User: The target is a DUF4440 domain-containing protein from Actinomycetes, and the binder is a nanobody.

Target sequence: MADSDELLALEHDGWQALCRGTGAAHYGRLMTDDGLMVLAHGLVLDRAAVVASLDQAPPWDTYQIHDERLVEGVPGATALVYTARATRAGERPFVALMSSLYVRRDGELRLALYQQTPIPGDTDQGAGTHTRRCSFLPAR

Starting nanobody: EVQLVESGGGLVQPGRSLTLSCAASGFTHNPDLMGWYRQAPGKQRELVAAIDPFVIYYADSVKGRFTISRDNAKNSIYLQMNSLRPEDTALYYCAAFQYSSIRYYWGQGTQVTVSS

The two are predicted to dock like this:
């Protein structure tokens, strides 16, 4: 059973990949074969579509994760729910409630469902507890 | 009052190019997502290309031939359509979405006809 720290680390890995412009490769490895991303604007993307679509998007400059909650519904499947805030120069902040459902396949945690619920991005009052600056990190 | 006004449609020969434009007005802030849909006679409306903060999406049938772009200063989006095929014939709609209202806004559409 995955714990909150383990899933949070996976979410940070994903956001760091989005910052580096390597999100397509990252989620292509992380998602299950039948995994889906349900995006804030009603797009439902399977793994191949996620890879293609993220490859087109510009990198994020900063991101923030806060208010994380673990949801344990059934053995072998655990979700992390959190608020994400991400910024890029010249754009309004992207702010959404995120739901990431992980399953264990062959001993590895894989992302089965990734859902965004958008919220207005005009709130600047976040505490910044999990704010991470995107940086150019060496490949792992 | 929100308005989306498409332009740039027309009749072109296969293999040619066309650029569609959509000007948005009346929004209190720029829409969070803007995109192009199309509907051929007797078919369902389908998403062709979309641009939002998280992804840039293209339908499989248009990848490599169509490019969406956005000019935030002009509150406009464009669809550059290259290597046009007869199956690209459709009424093309501009669409916008705002998180705050959870609503789609639509233009009237501009006709693209690809024929010999």

What is the site like?

Expert: It mixes hydrophobic target residues, including W15, L18, L39, L43, L45, W60 and F94, with polar ones such as H41, S53, R88 and R92. Numbering is sequential along each chain, with no antibody scheme. All structures and outcomes here are computed rather than measured, so real binding may differ.

User: What does the variant H29F/F54M do?

Expert: H29F/F54M is a poorer predicted binder than the start, which remains the running best. Originally, H29 in CDR1 rests against target R92, and F54 in CDR2 nestles among target W15, L18, L39, L54 and Y114. The variant cannot be placed reliably. Methionine may fill that pocket less well than a ring, but this pair cannot separate the two mutations.

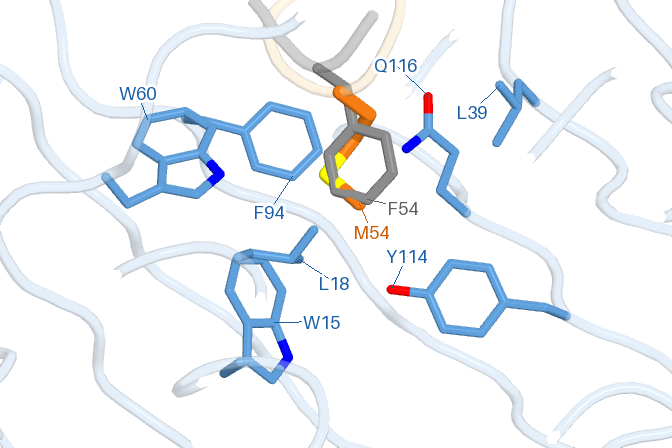
F54M near target W15, L18, L39 and Y114, with the old side chain gray, the new one orange and target residues blue. In every panel, a dashed line is a polar contact in that particular model; the text goes by what most predictions agree on, which may be fewer bonds.

User: What about D32E?

Expert: Predicted affinity rises with D32E, making this the running best. The CDR1 aspartate grazes target H41 and R92, while the longer glutamate only grazes R92. Binder I56 gains a backbone hydrogen bond with target S53, but the local contacts do not explain the improvement.

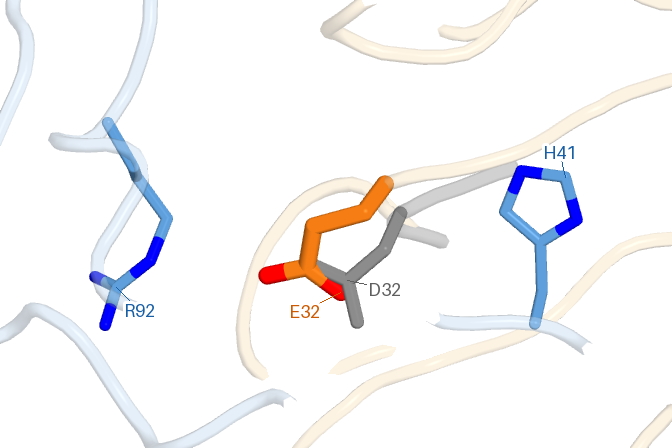
D32E beside target H41 and R92.

User: And Y99G, in CDR3?

Expert: Y99G is predicted to boost binding and is carried forward. Tyrosine lies against target A40, F94 and P118, whereas glycine makes no lasting contact. Elsewhere, binder E32 now meets target H41, and binder L33 and A50 reach target L43. Binder D52, P53 and Y57 lose packing against target H41, F94 and L43, respectively. Perhaps removing the bulky ring lets the nanobody settle more comfortably.

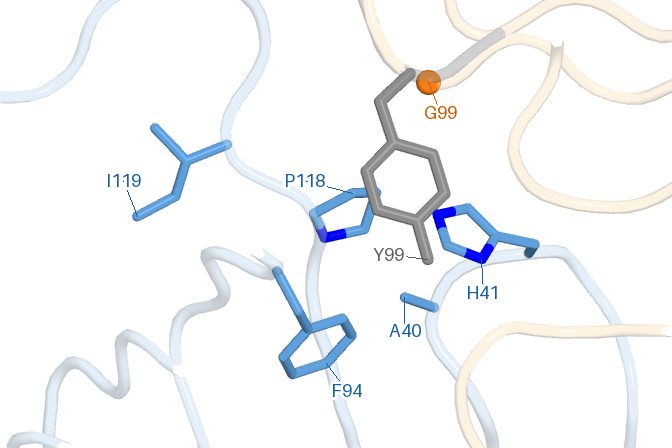
Y99G with target A40, F94 and P118.

User: How does I56L fare?

Expert: I56L is predicted to destabilize the complex greatly, so isoleucine stays. This CDR2 residue touches target Q56 and shares a backbone hydrogen bond with target S53. With leucine, no dependable pose emerges. Isoleucine branches closer to the backbone, which may help hold this stretch in shape.

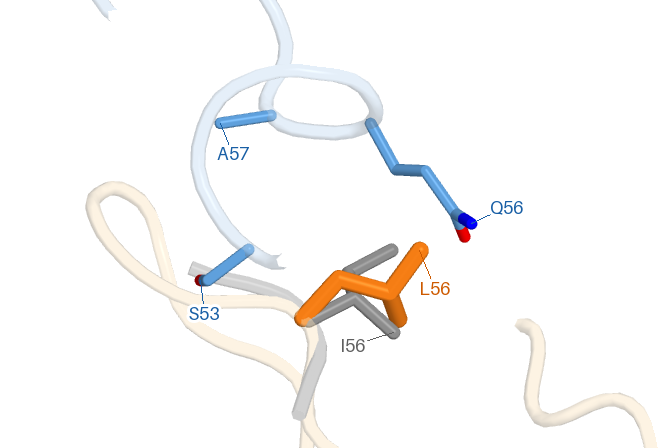
I56L alongside target S53, Q56 and A57.

User: What happens with L33F?

Expert: L33F gives a better predicted binder and joins the running best. Both side chains reach from CDR1 to target H41 and L43, but the flat ring probably covers them better. In CDR3, S100 gains a backbone hydrogen bond with target G121, and I102 settles against target P118 and P120. Binder A50 loses contact with target L43.

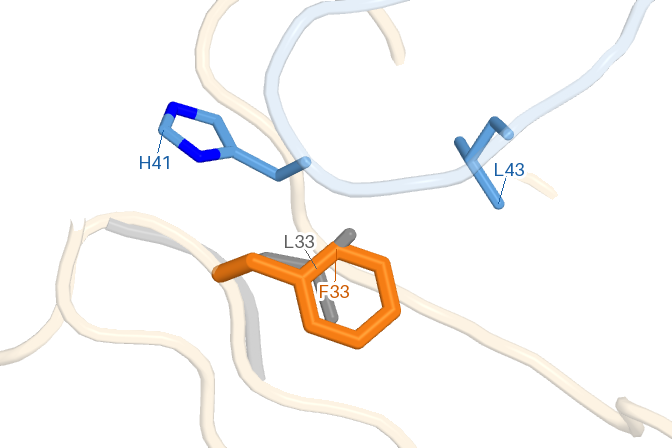
L33F next to target H41 and L43.

User: What does P53S do in CDR2?

Expert: Predicted affinity falls with P53S, so proline is retained. Proline contacts target H41, W60 and F94, and its backbone hydrogen-bonds to target R88. Serine keeps only the W60 and R88 contacts, and neighboring binder F54 trades target W60 and F94 for L39 and Y114. The rigid proline ring may both supply nonpolar surface and position its neighbor.

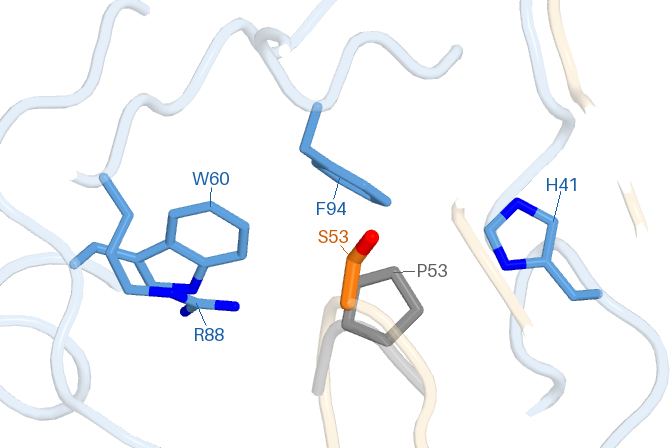
P53S among target H41, W60, R88 and F94.

User: And S100F?

Expert: S100F is predicted to diminish binding and is dropped. Both residues form the backbone hydrogen bond from CDR3 to target G121, and phenylalanine also leans on that glycine. These contacts leave the decline unexplained.

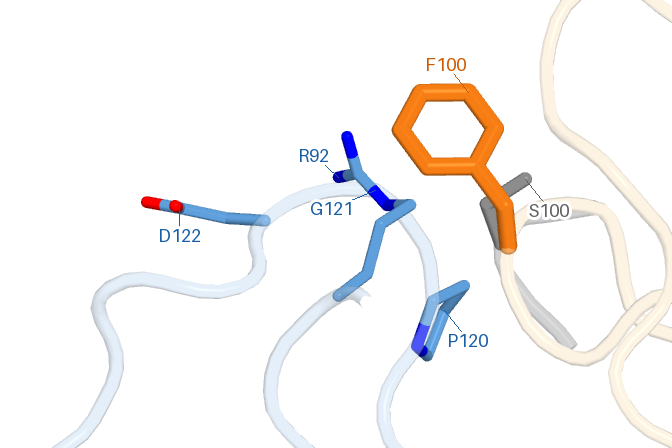
S100F near target P120, G121 and D122.

User: What about H29F by itself?

Expert: H29F leaves predicted affinity essentially unchanged, and histidine stays. Either ring rests on target R92. This points to F54M as the likelier problem in the earlier pair, although the surrounding sequence now differs.

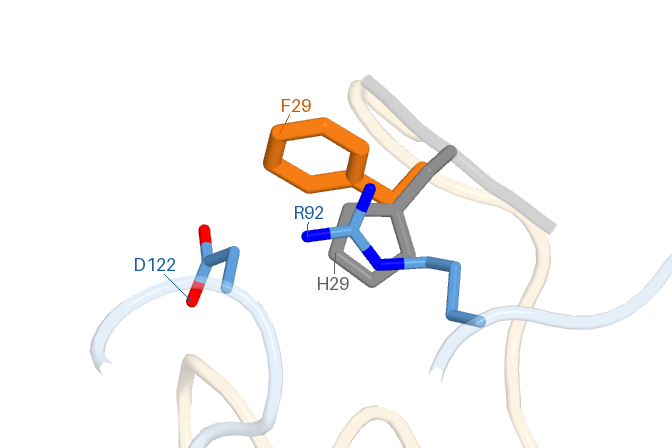
H29F with target R92 and D122.

User: How does I102V compare?

Expert: I102V is a comparable predicted binder, so the running best stands. Isoleucine in CDR3 touches target P118 and P120, while the shorter valine reaches only P120. Its contact with P118 seems to contribute little.

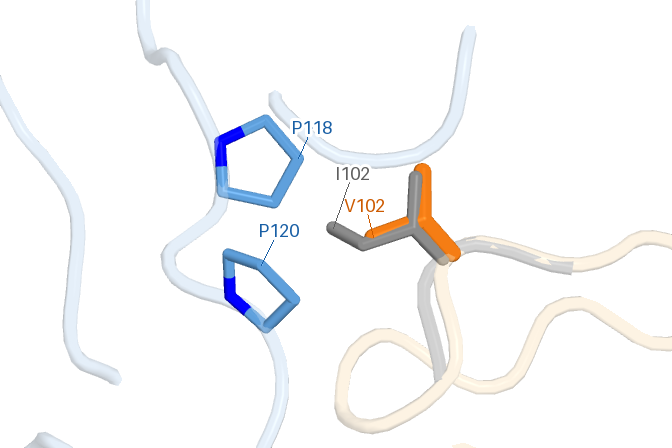
I102V beside target P118 and P120.

User: And H29D?

Expert: Predicted binding holds about level with H29D, which is not adopted. Aspartate keeps histidine's contact with target R92 and adds a salt bridge. The cost of stripping water from the charges may offset their attraction.

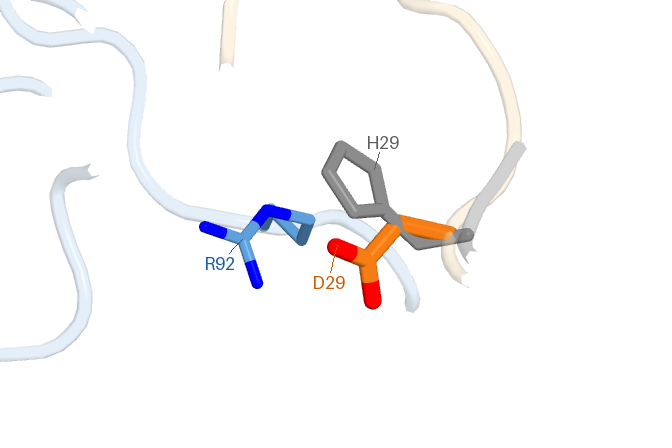
H29D next to target R92.

User: What does F33W do?

Expert: F33W is predicted to destabilize the complex, so phenylalanine remains. It spans target H41 and L43, whereas tryptophan contacts only H41. The larger double ring may not fit against both at once.

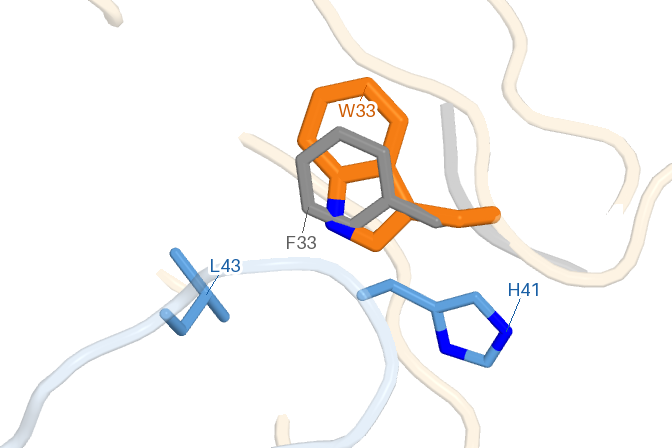
F33W with target H41 and L43.

User: How about F97L/G99Q?

Expert: F97L/G99Q is predicted to stabilize the complex, and both CDR3 mutations enter the running best. Leucine keeps phenylalanine's contact with target H41. Where glycine merely brushes target I119 and P120, glutamine lies against target H41 and P118 and hydrogen-bonds to H41 and the backbones of target V95 and I119.

Binder I56 regains its backbone bond with target S53, while binder S100 and I102 let go of target G121, P118 and P120. Glutamine's slender shape and polar amide may suit this spot better than the original tyrosine, but neither mutation appears alone, so the credit cannot be assigned.

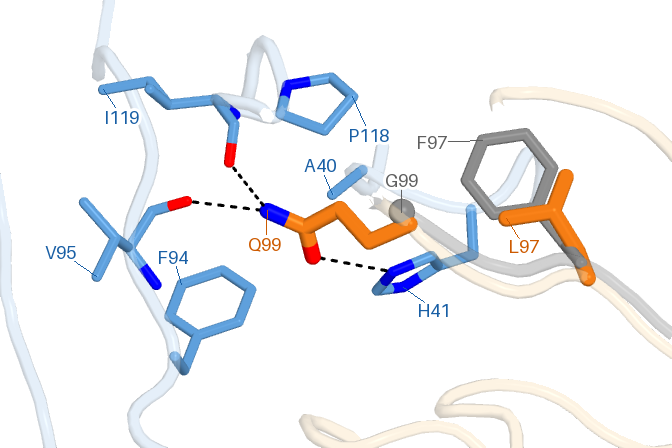
F97L/G99Q among target H41, V95, P118 and I119.

User: What happens with F54R?

Expert: Predicted affinity falls sharply with F54R, and it is discarded. In the running best, phenylalanine is surrounded by target W15, L18, L54, W60, F94 and Q116. The arginine variant has no trustworthy pose, plausibly because burying a charge in this largely hydrophobic pocket is costly.

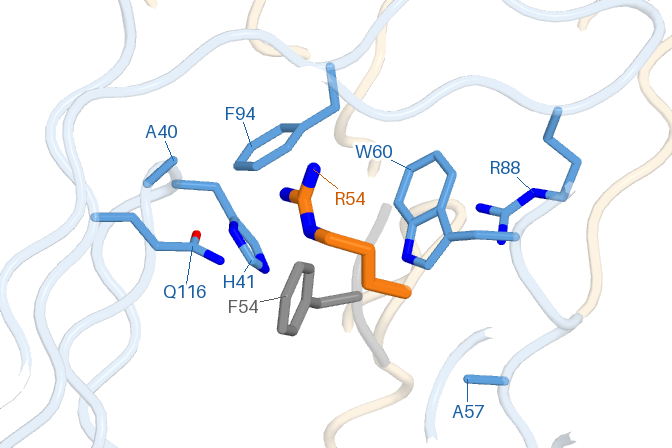
F54R near target W60, R88, F94 and Q116.

User: And V55Y, next door?

Expert: V55Y is a far poorer predicted binder, so valine stays. Valine tucks between target L39, L45, S53 and L54, while the variant's placement is uncertain. Tyrosine is probably too large for this leucine-lined space.

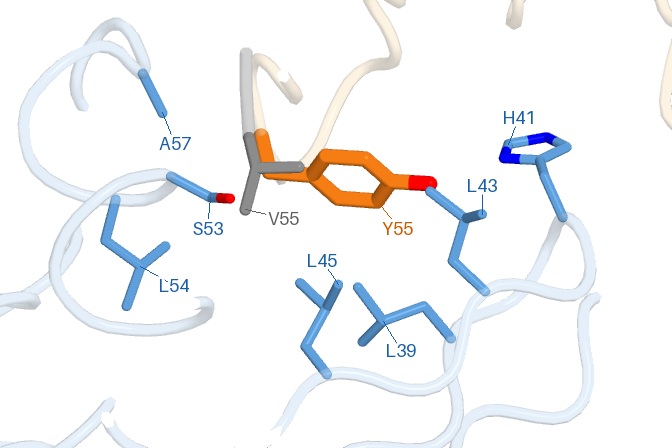
V55Y amid target L39, L45, S53 and L54.

User: What about Y57R?

Expert: Y57R is predicted to diminish binding severely and is set aside. The CDR2 tyrosine lies on target L45, and with arginine no convincing arrangement is found. A flexible, charged side chain may be a poor substitute for a ring against leucine.

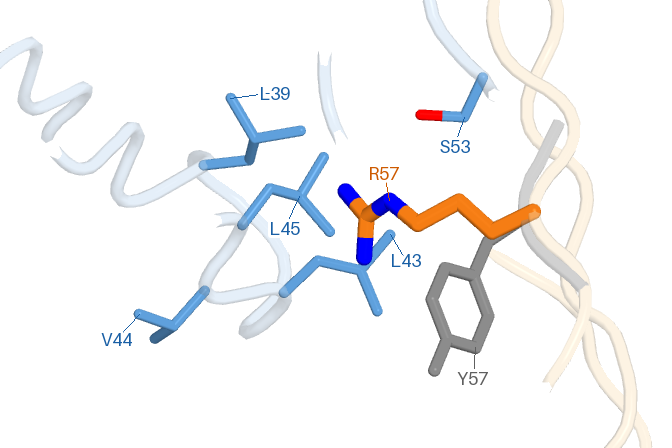
Y57R laid onto the earlier design's pose, near target L39, L43 and L45.

User: How does F33H fare?

Expert: With F33H, predicted affinity falls, leaving the running best as it is. Histidine still touches target H41 and L43, but binder E32 loses its packing on H41, and binder Q99 its hydrogen bond to it. A smaller, more polar ring may support that cluster less well.

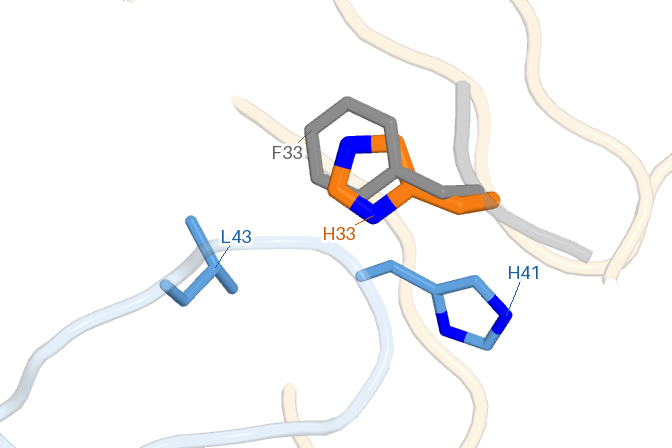
F33H beside target H41 and L43.

User: Which variant is best overall?

Expert: The one carrying D32E/L33F/F97L/Y99Q, a far better predicted binder than the start.

Its sequence: EVQLVESGGGLVQPGRSLTLSCAASGFTHNPEFMGWYRQAPGKQRELVAAIDPFVIYYADSVKGRFTISRDNAKNSIYLQMNSLRPEDTALYYCAALQQSSIRYYWGQGTQVTVSS

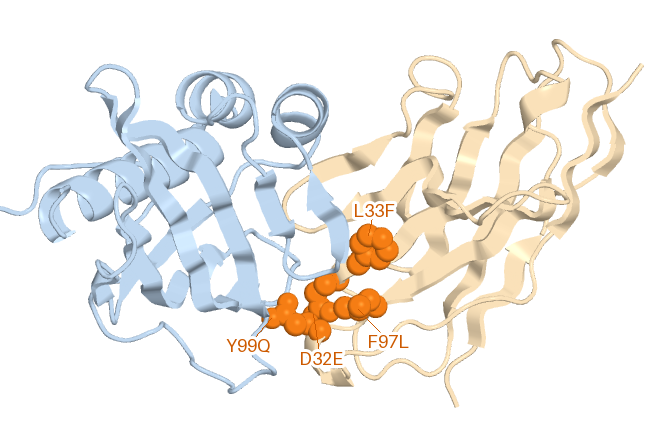
The final complex, with the target pale blue, the binder pale orange and side chains that differ from the start as orange spheres.

User: What does this target want from a binder?

Expert: The predictions favor a closely fitted, hydrophobic CDR2: rigid P53 against target W60 and F94, aromatic F54 in the pocket, compact V55 among the leucines, beta-branched I56 beside target S53, and the Y57 ring on target L45.

Around target H41, they favor phenylalanine at binder position 33, glutamate at 32, and leucine at 97 paired with glutamine at 99, while binder D52 and Y104 supply further hydrogen bonds. Binder positions 29 and 102 tolerate the single mutations tried.

They argue against arginine at binder positions 54 and 57, extra bulk at 55 and 100, tyrosine at 99, and tryptophan or histidine at 33. Even modest CDR2 changes, such as serine at 53 or leucine at 56, are predicted to diminish binding.